Engineer: The target is a phage gp6-like head-tail connector protein from Acinetobacter: MPLTVNDVLEKLKFDVDDDTKTYMEFYLEASTEIVQEHVGVKFDPEKKKHQLAIVLLCEYYIKNPAVDKGLQSNGYYLPESVFAILNHDYKPLAI

The starting nanobody, numbered sequentially along its chain, is: DVQLQASGGGSVQAGGSLRLSCVASQNISSFFMMGWYRQVPGSQRERVALIFNMTIEYAGSVEGRFTISRDNAKNSIYLQMNNLKPEDSAVYYCRASNRKRYWGQGTQVTVSS

Co-folded model of the target and the binder:
Amino acid sequence: MPLTVNDVLEKLKFDVDDDTKTYMEFYLEASTEIVQEHVGVKFDPEKKKHQLAIVLLCEYYIKNPAVDKGLQSNGYYLPESVFAILNHDYKPLAI
Amino acid sequence: DVQLQASGGGSVQAGGSLRLSCVASQNISSFFMMGWYRQVPGSQRERVALIFNMTIEYAGSVEGRFTISRDNAKNSIYLQMNNLKPEDSAVYYCRASNRKRYWGQGTQVTVSS
Repeated sequence: MPLTVNDVLEKLKFDVDDDTKTYMEFYLEASTEIVQEHVGVKFDPEKKKHQLAIVLLCEYYIKNPAVDKGLQSNGYYLPESVFAILNHDYKPLAI
Repeated sequence: DVQLQASGGGSVQAGGSLRLSCVASQNISSFFMMGWYRQVPGSQRERVALIFNMTIEYAGSVEGRFTISRDNAKNSIYLQMNNLKPEDSAVYYCRASNRKRYWGQGTQVTVSS
């Protein structure tokens, strides 16, 4: 089963309400896209390592609002913990 | 535990303005979501304005009239309410969320026609 917003909230131990679900859905979609772009063709929405990376990236963005850290605007920055999980599935940019 | 202190409510005539303030007991940079809700007796609290991450969202009924802002140095968020209408009358609550939800005590806003 691919991750749901409820899965992310449960794994991160968040209180659940409609507003939290709505905004976590945004981070789940964004984090999934970022992980998918990083992994490339090997991305699998049901693979536990990819799901863990997505959950940790969701947590990272929630804990680190852009106003507190400045913008990491290019979307290529991954926290070290997320990068380490994805290391074997990393697809370098082809030239 | 997080404490939130809301203030700035009062009575105004329709078309008037009020500014609500909410001061947090800790650094507000630690919350992923902060904002304002309102409640009339017998109804659920409804969202008015939220700041989350880089995004600000307003309820449709207040968009263009209300402005939410934050001041990290004062651990505060604000709600500037312009062109107030009688239907804006409610108890206004500030909210802050990390893993847990925290609510302020509420401040009454009353708009007379």

Analyst: All structures and binding effects here are computed, not measured.

Engineer: Glu57 in the nanobody's CDR2 has no steady target contact. What does Glu57Asp mean for binding?

Analyst: Predicted binding is about the same. The shorter acid hydrogen-bonds to target Tyr23, apparently for little gain, so the starting design stays.

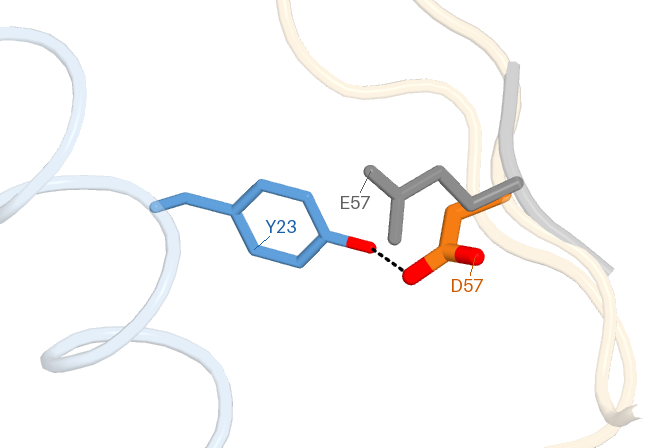
Glu57Asp beside Tyr23, with the old side chain gray, the new one orange and target residues blue. Dashes in these pictures mark polar contacts in a single prediction; the text counts only contacts that most of the models share.

Engineer: Ser29 in CDR1 makes no lasting contact, while in CDR2 Phe52 packs on target Tyr23 and Asn53 hydrogen-bonds to Tyr27. Ser29Thr, Phe52Asp and Asn53Phe: keep or toss?

Analyst: Toss; predicted binding worsens, and no reliable pose emerges. Trading a ring for a charge beside target Tyr23 may cost packing.

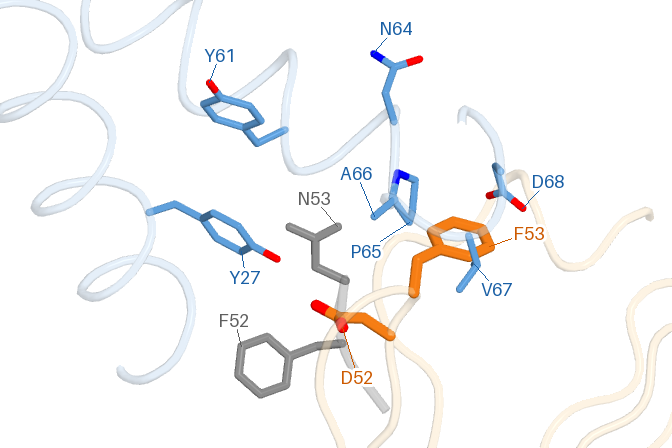
Asn53Phe and Phe52Asp, laid onto the earlier pose, near target Tyr27, Tyr61 and Pro65.

Engineer: Would Ser29Ala alone, at that idle position, beat the best design so far?

Analyst: Probably not; they're predicted to be even. Alanine only grazes target Pro65, and we keep serine.

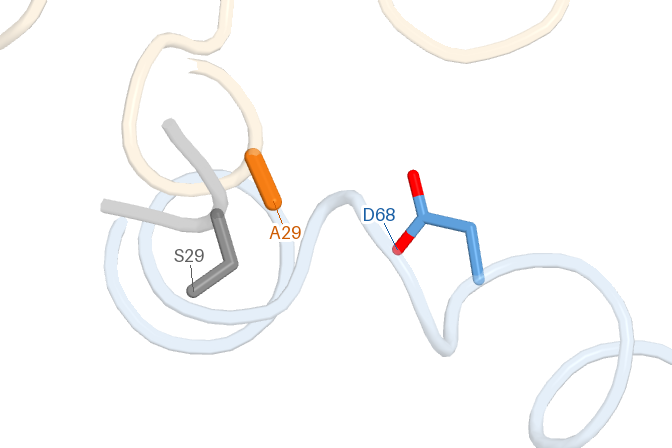
Ser29Ala near target Asp68.

Engineer: Does Ser29Ala with Leu50Phe, Phe52Ser and Asn53Gln raise binding? Those CDR2 residues currently meet target Asp19, Tyr23 and Tyr27, respectively.

Analyst: It doesn't; it lowers predicted binding and leaves the pose uncertain. Ser29Ala was harmless alone, which points toward the CDR2 swaps.

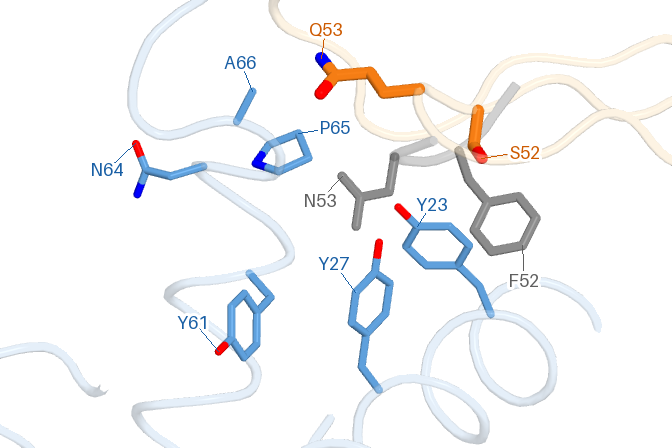
Asn53Gln and Phe52Ser near target Tyr23, Tyr27 and Pro65.

Engineer: Arg99 in CDR3 pairs with target Glu59, packs on Phe14 and hydrogen-bonds to the Leu12 and Asp15 backbones. Briefly: Arg99Leu with Ser29Thr, Leu50Val and Asn53Phe?

Analyst: It impairs modelled binding, with no dependable pose. Leucine cannot form that salt bridge, though any of the swaps could contribute.

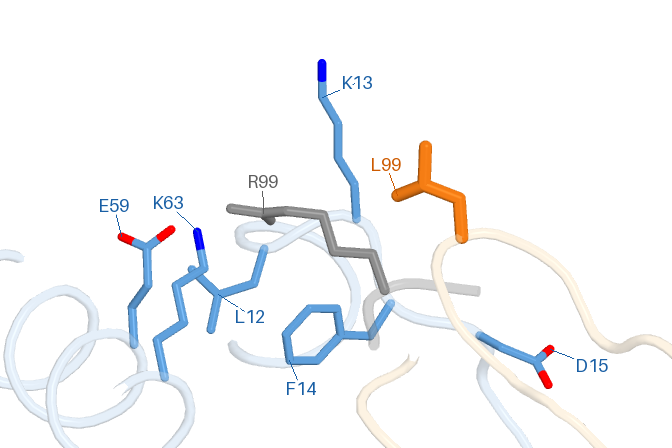
Arg99Leu near target Leu12, Phe14 and Glu59.

Engineer: Phe32 in CDR1 rests on target Phe14 and Ile62, and Arg101 in CDR3 engages Asp15 and Asp17. Summarise the effect of Phe32Val, Leu50Arg, Arg99Trp and Arg101Lys.

Analyst: Reduced binding is predicted, and the placement is unreliable. Shrinking a hydrophobic contact while removing the charge facing target Glu59 is a plausible cause.

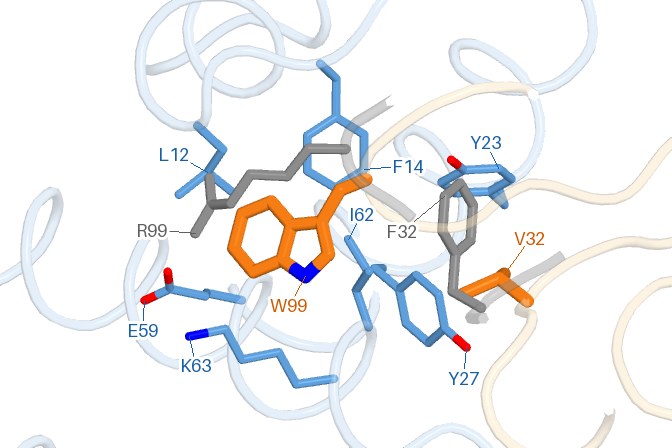
Arg99Trp and Phe32Val near target Phe14, Glu59 and Ile62.

Engineer: Met33 in CDR1 touches target Asp19, Phe52 touches Tyr23, and Asn98 in CDR3 brushes Phe14. Met33Phe, Phe52Trp, Glu57Asp and Asn98Leu: keep or toss?

Analyst: Keep all four; predicted binding improves. Phe33 covers target Asp19, Thr20 and Tyr23, while Trp52 spans Tyr23, Phe26 and Tyr27. Asp57 bonds to Tyr23, Leu98 still only brushes Phe14, and the nanobody's Phe32 also reaches Met24 and Tyr27. Larger rings probably suit this aromatic helix face, though neither swap is tested alone.

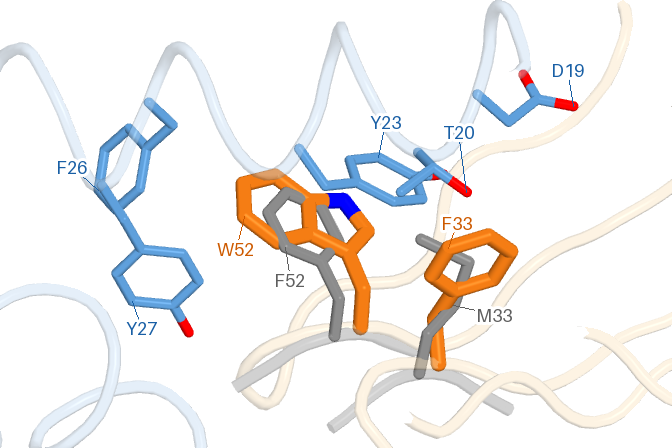
Met33Phe and Phe52Trp against target Asp19, Thr20, Tyr23, Phe26 and Tyr27.

Engineer: Would Phe32Leu, Phe33Arg and Arg101Leu beat this design? They replace two rings on that helix and the partner of target Asp17.

Analyst: Probably not; they're predicted to fall far short, without a credible pose. Aromatic packing and charge pairing likely suffer together.

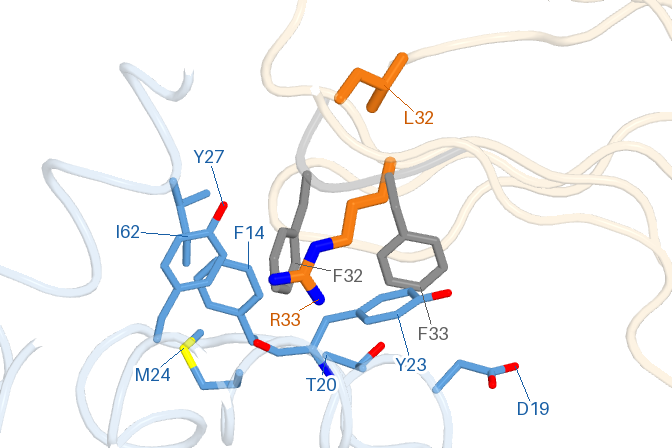
Phe32Leu and Phe33Arg, laid onto the earlier pose, near target Phe14, Asp19 and Tyr23.

Engineer: Do Phe32Gln, Leu50Phe, Met54Glu and Leu98Phe raise binding? Leu50 now touches target Asp19 and Tyr23, while Met54 in CDR2 has no steady partner.

Analyst: They don't; predicted binding drops sharply and the pose is unresolved. Polar glutamine may fit poorly in the hydrophobic patch that Phe32 fills.

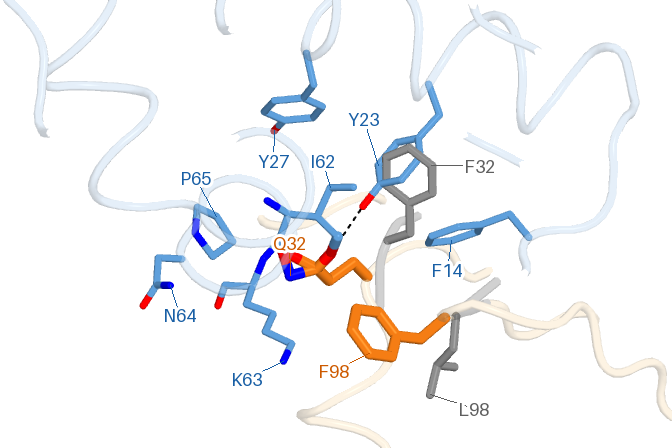
Phe32Gln and Leu98Phe near target Phe14, Tyr27 and Ile62.

Engineer: Arg99 pairs with target Glu59 but also lies near positive Lys63. Briefly: Arg99Lys and binding?

Analyst: Essentially no predicted effect, so arginine stays. Lysine preserves the salt bridge, packing and backbone bonds without the close approach to target Lys63. Elsewhere, Arg101 gains a salt bridge to target Asp15, and Asn53 loses Tyr27. Either positive side chain seems adequate.

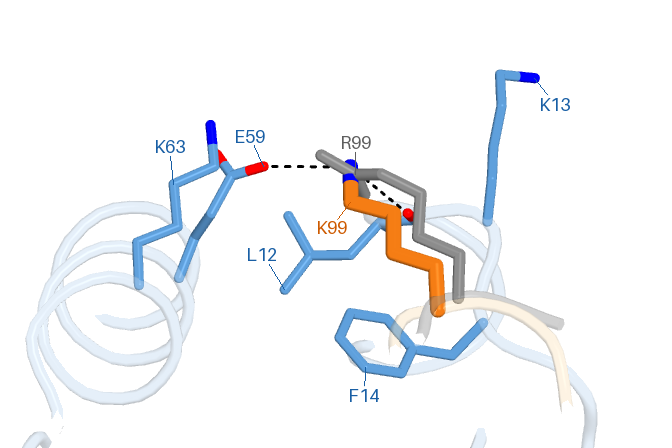
Arg99Lys near target Leu12, Glu59 and Lys63.

Engineer: Arg95 in CDR3 pairs with target Asp17 and hydrogen-bonds to Thr20. What follows from Leu50Val, Asn53Asp, Arg95Ser and Arg99Ile?

Analyst: Greatly reduced binding is predicted, with no trustworthy pose. Removing positive charges and adding an acid probably clashes with this acidic surface.

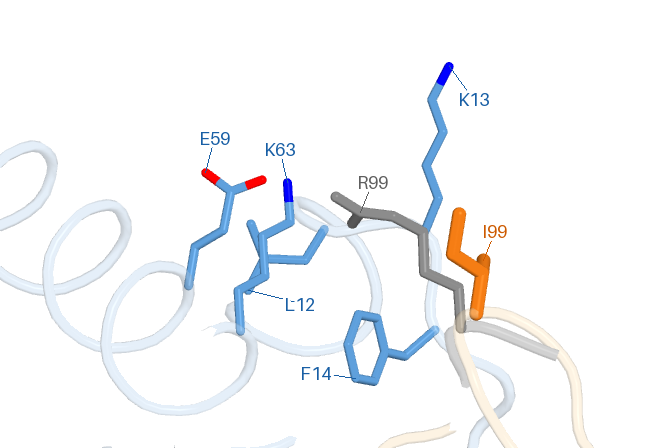
Arg99Ile near target Phe14, Glu59 and Lys63.

Engineer: Phe32Tyr, Phe33Leu and Asn53Glu alter residues touching target Tyr23 or Tyr27. Keep or toss?

Analyst: Toss; predicted binding is far worse, and the pose is doubtful. An added hydroxyl, a lost ring or a new charge could each be responsible.

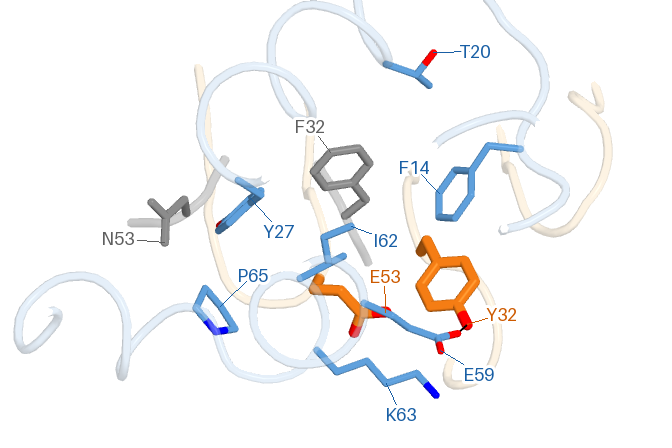
Phe32Tyr and Asn53Glu near target Phe14, Tyr27 and Ile62.

Engineer: Ser97 in CDR3 makes no steady contact. Would Ser97Gln beat the best design so far?

Analyst: Most likely, yes; it's predicted to bind better and carries forward. Glutamine packs on target Thr20, as Phe32 now does. Arg95 and Arg101 gain salt bridges to target Asp19 and Asp15, respectively. Hydrogen bonds to target Thr20 and Tyr27 go, as does Lys100's packing on Asp15. The longer side chain plausibly fills a gap and settles its neighbours.

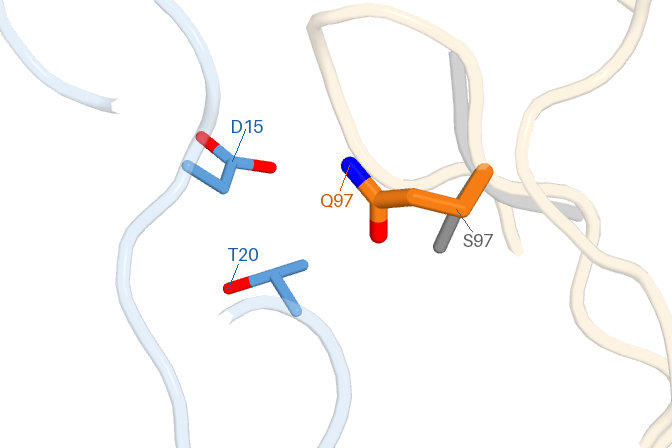
Ser97Gln near target Asp15 and Thr20.

Engineer: Ser29 skims target Pro65, Asp57 bonds to Tyr23, and Leu98 skims Phe14. Do Ser29Asp, Asp57Pro and Leu98Trp raise binding?

Analyst: They don't; they lower it in the prediction. Trp98 packs on target Phe14, Ile62 and Lys63, but Asp29 and Pro57 have no steady partners, and Phe32 loses Thr20. Proline may also distort the backbone. Added packing at one position doesn't guarantee a better design.

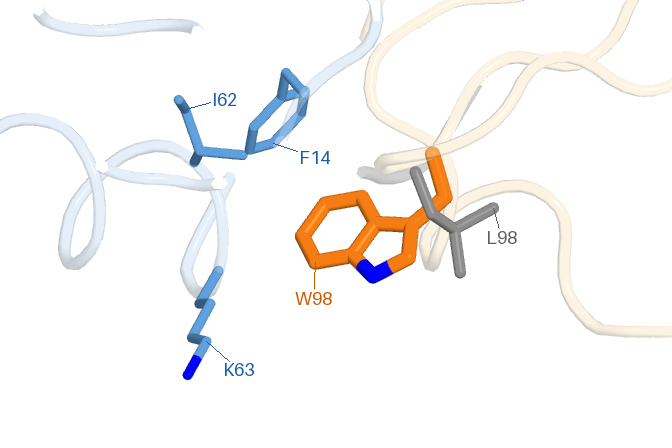
Leu98Trp against target Phe14, Ile62 and Lys63.

Engineer: Met54 and Thr55 in CDR2 lack steady contacts, and Arg99 still pairs with target Glu59. Briefly: Met54Tyr, Thr55Gly and Arg99Lys?

Analyst: They improve predicted binding, and all carry forward. Tyr54 packs on target Phe26 and Tyr27, Gly55 makes no steady contact, and Lys99 holds Glu59 while restoring a bond to the Leu12 backbone. Since Arg99Lys was neutral earlier, the added ring is a likely contributor, perhaps helped by glycine's flexibility.

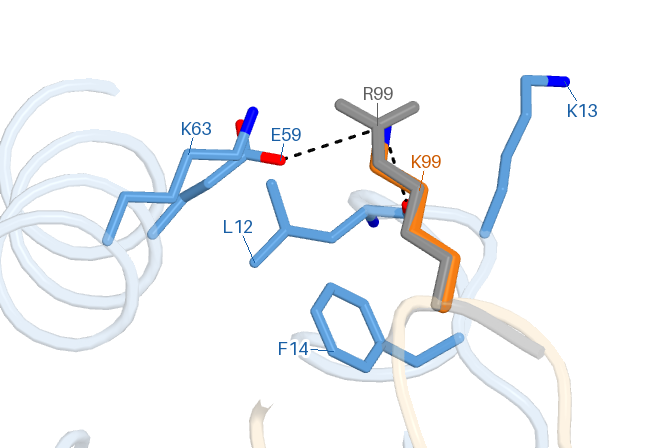
Arg99Lys near target Leu12, Phe14 and Glu59.

Engineer: Trp52 and Tyr54 share target Phe26 and Tyr27, while Lys99 holds Glu59. Summarise the consequence of Trp52Glu, Tyr54Ile and Lys99Glu.

Analyst: Reduced binding is predicted. Glu52 touches only target Tyr23, and Ile54 only Phe26. Glu99 pairs with target Lys63, but loses the Leu12 bond and sits near negative Glu59. Thinner packing and repulsion probably outweigh the new salt bridge.

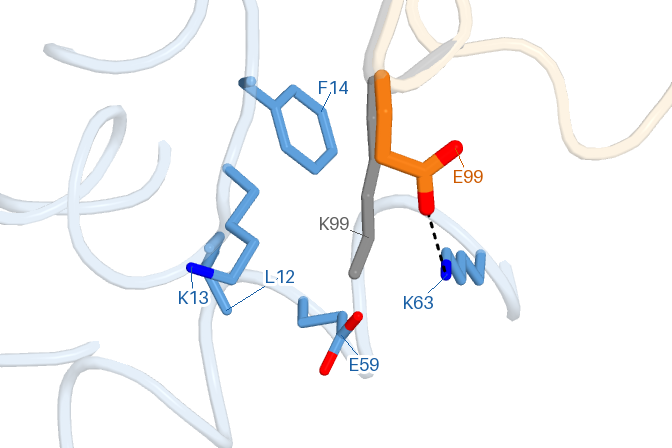
Lys99Glu near target Leu12, Glu59 and Lys63.

Engineer: Which design comes out best overall?

Analyst: The one carrying Met33Phe, Phe52Trp, Met54Tyr, Thr55Gly, Glu57Asp, Ser97Gln, Asn98Leu and Arg99Lys. It has a confidently modelled interface and is predicted to bind far better than the start: DVQLQASGGGSVQAGGSLRLSCVASQNISSFFFMGWYRQVPGSQRERVALIWNYGIDYAGSVEGRFTISRDNAKNSIYLQMNNLKPEDSAVYYCRAQLKKRYWGQGTQVTVSS

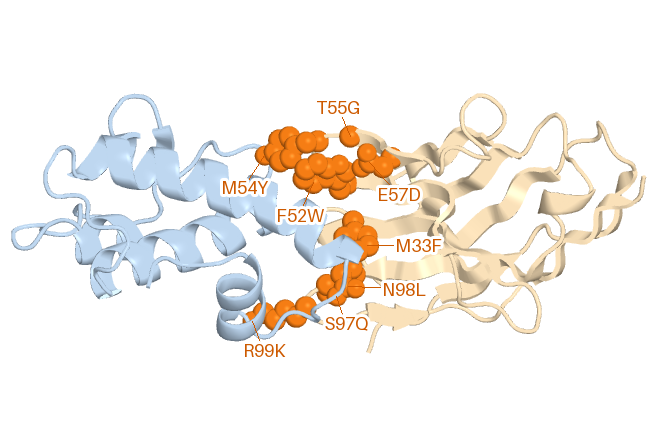
The final complex, with the target pale blue, the nanobody pale orange and changed side chains as orange spheres.

Engineer: What does this target want from a binder?

Analyst: The predictions favor aromatic rings against the helix bearing target Tyr23, Phe26 and Tyr27. The nanobody supplies Phe33, Trp52 and Tyr54, plus Phe32, which also reaches target Phe14 and Ile62. Leu50 and Asp57 flank target Tyr23, and framework Tyr37 hydrogen-bonds to Asp19.

They also favor positive CDR3 side chains facing the target's acids: Arg95 for Asp17 and Asp19, Arg101 for Asp15 and Asp17, and lysine or arginine at 99 for Glu59. Glutamine at 97 reaches target Thr20 and Asp15, and is the only swap shown to help by itself.

Avoid trading the rings for smaller or charged residues, or stripping the positive charges. Those warnings come from combined swaps, so each position's share of the predicted loss remains uncertain.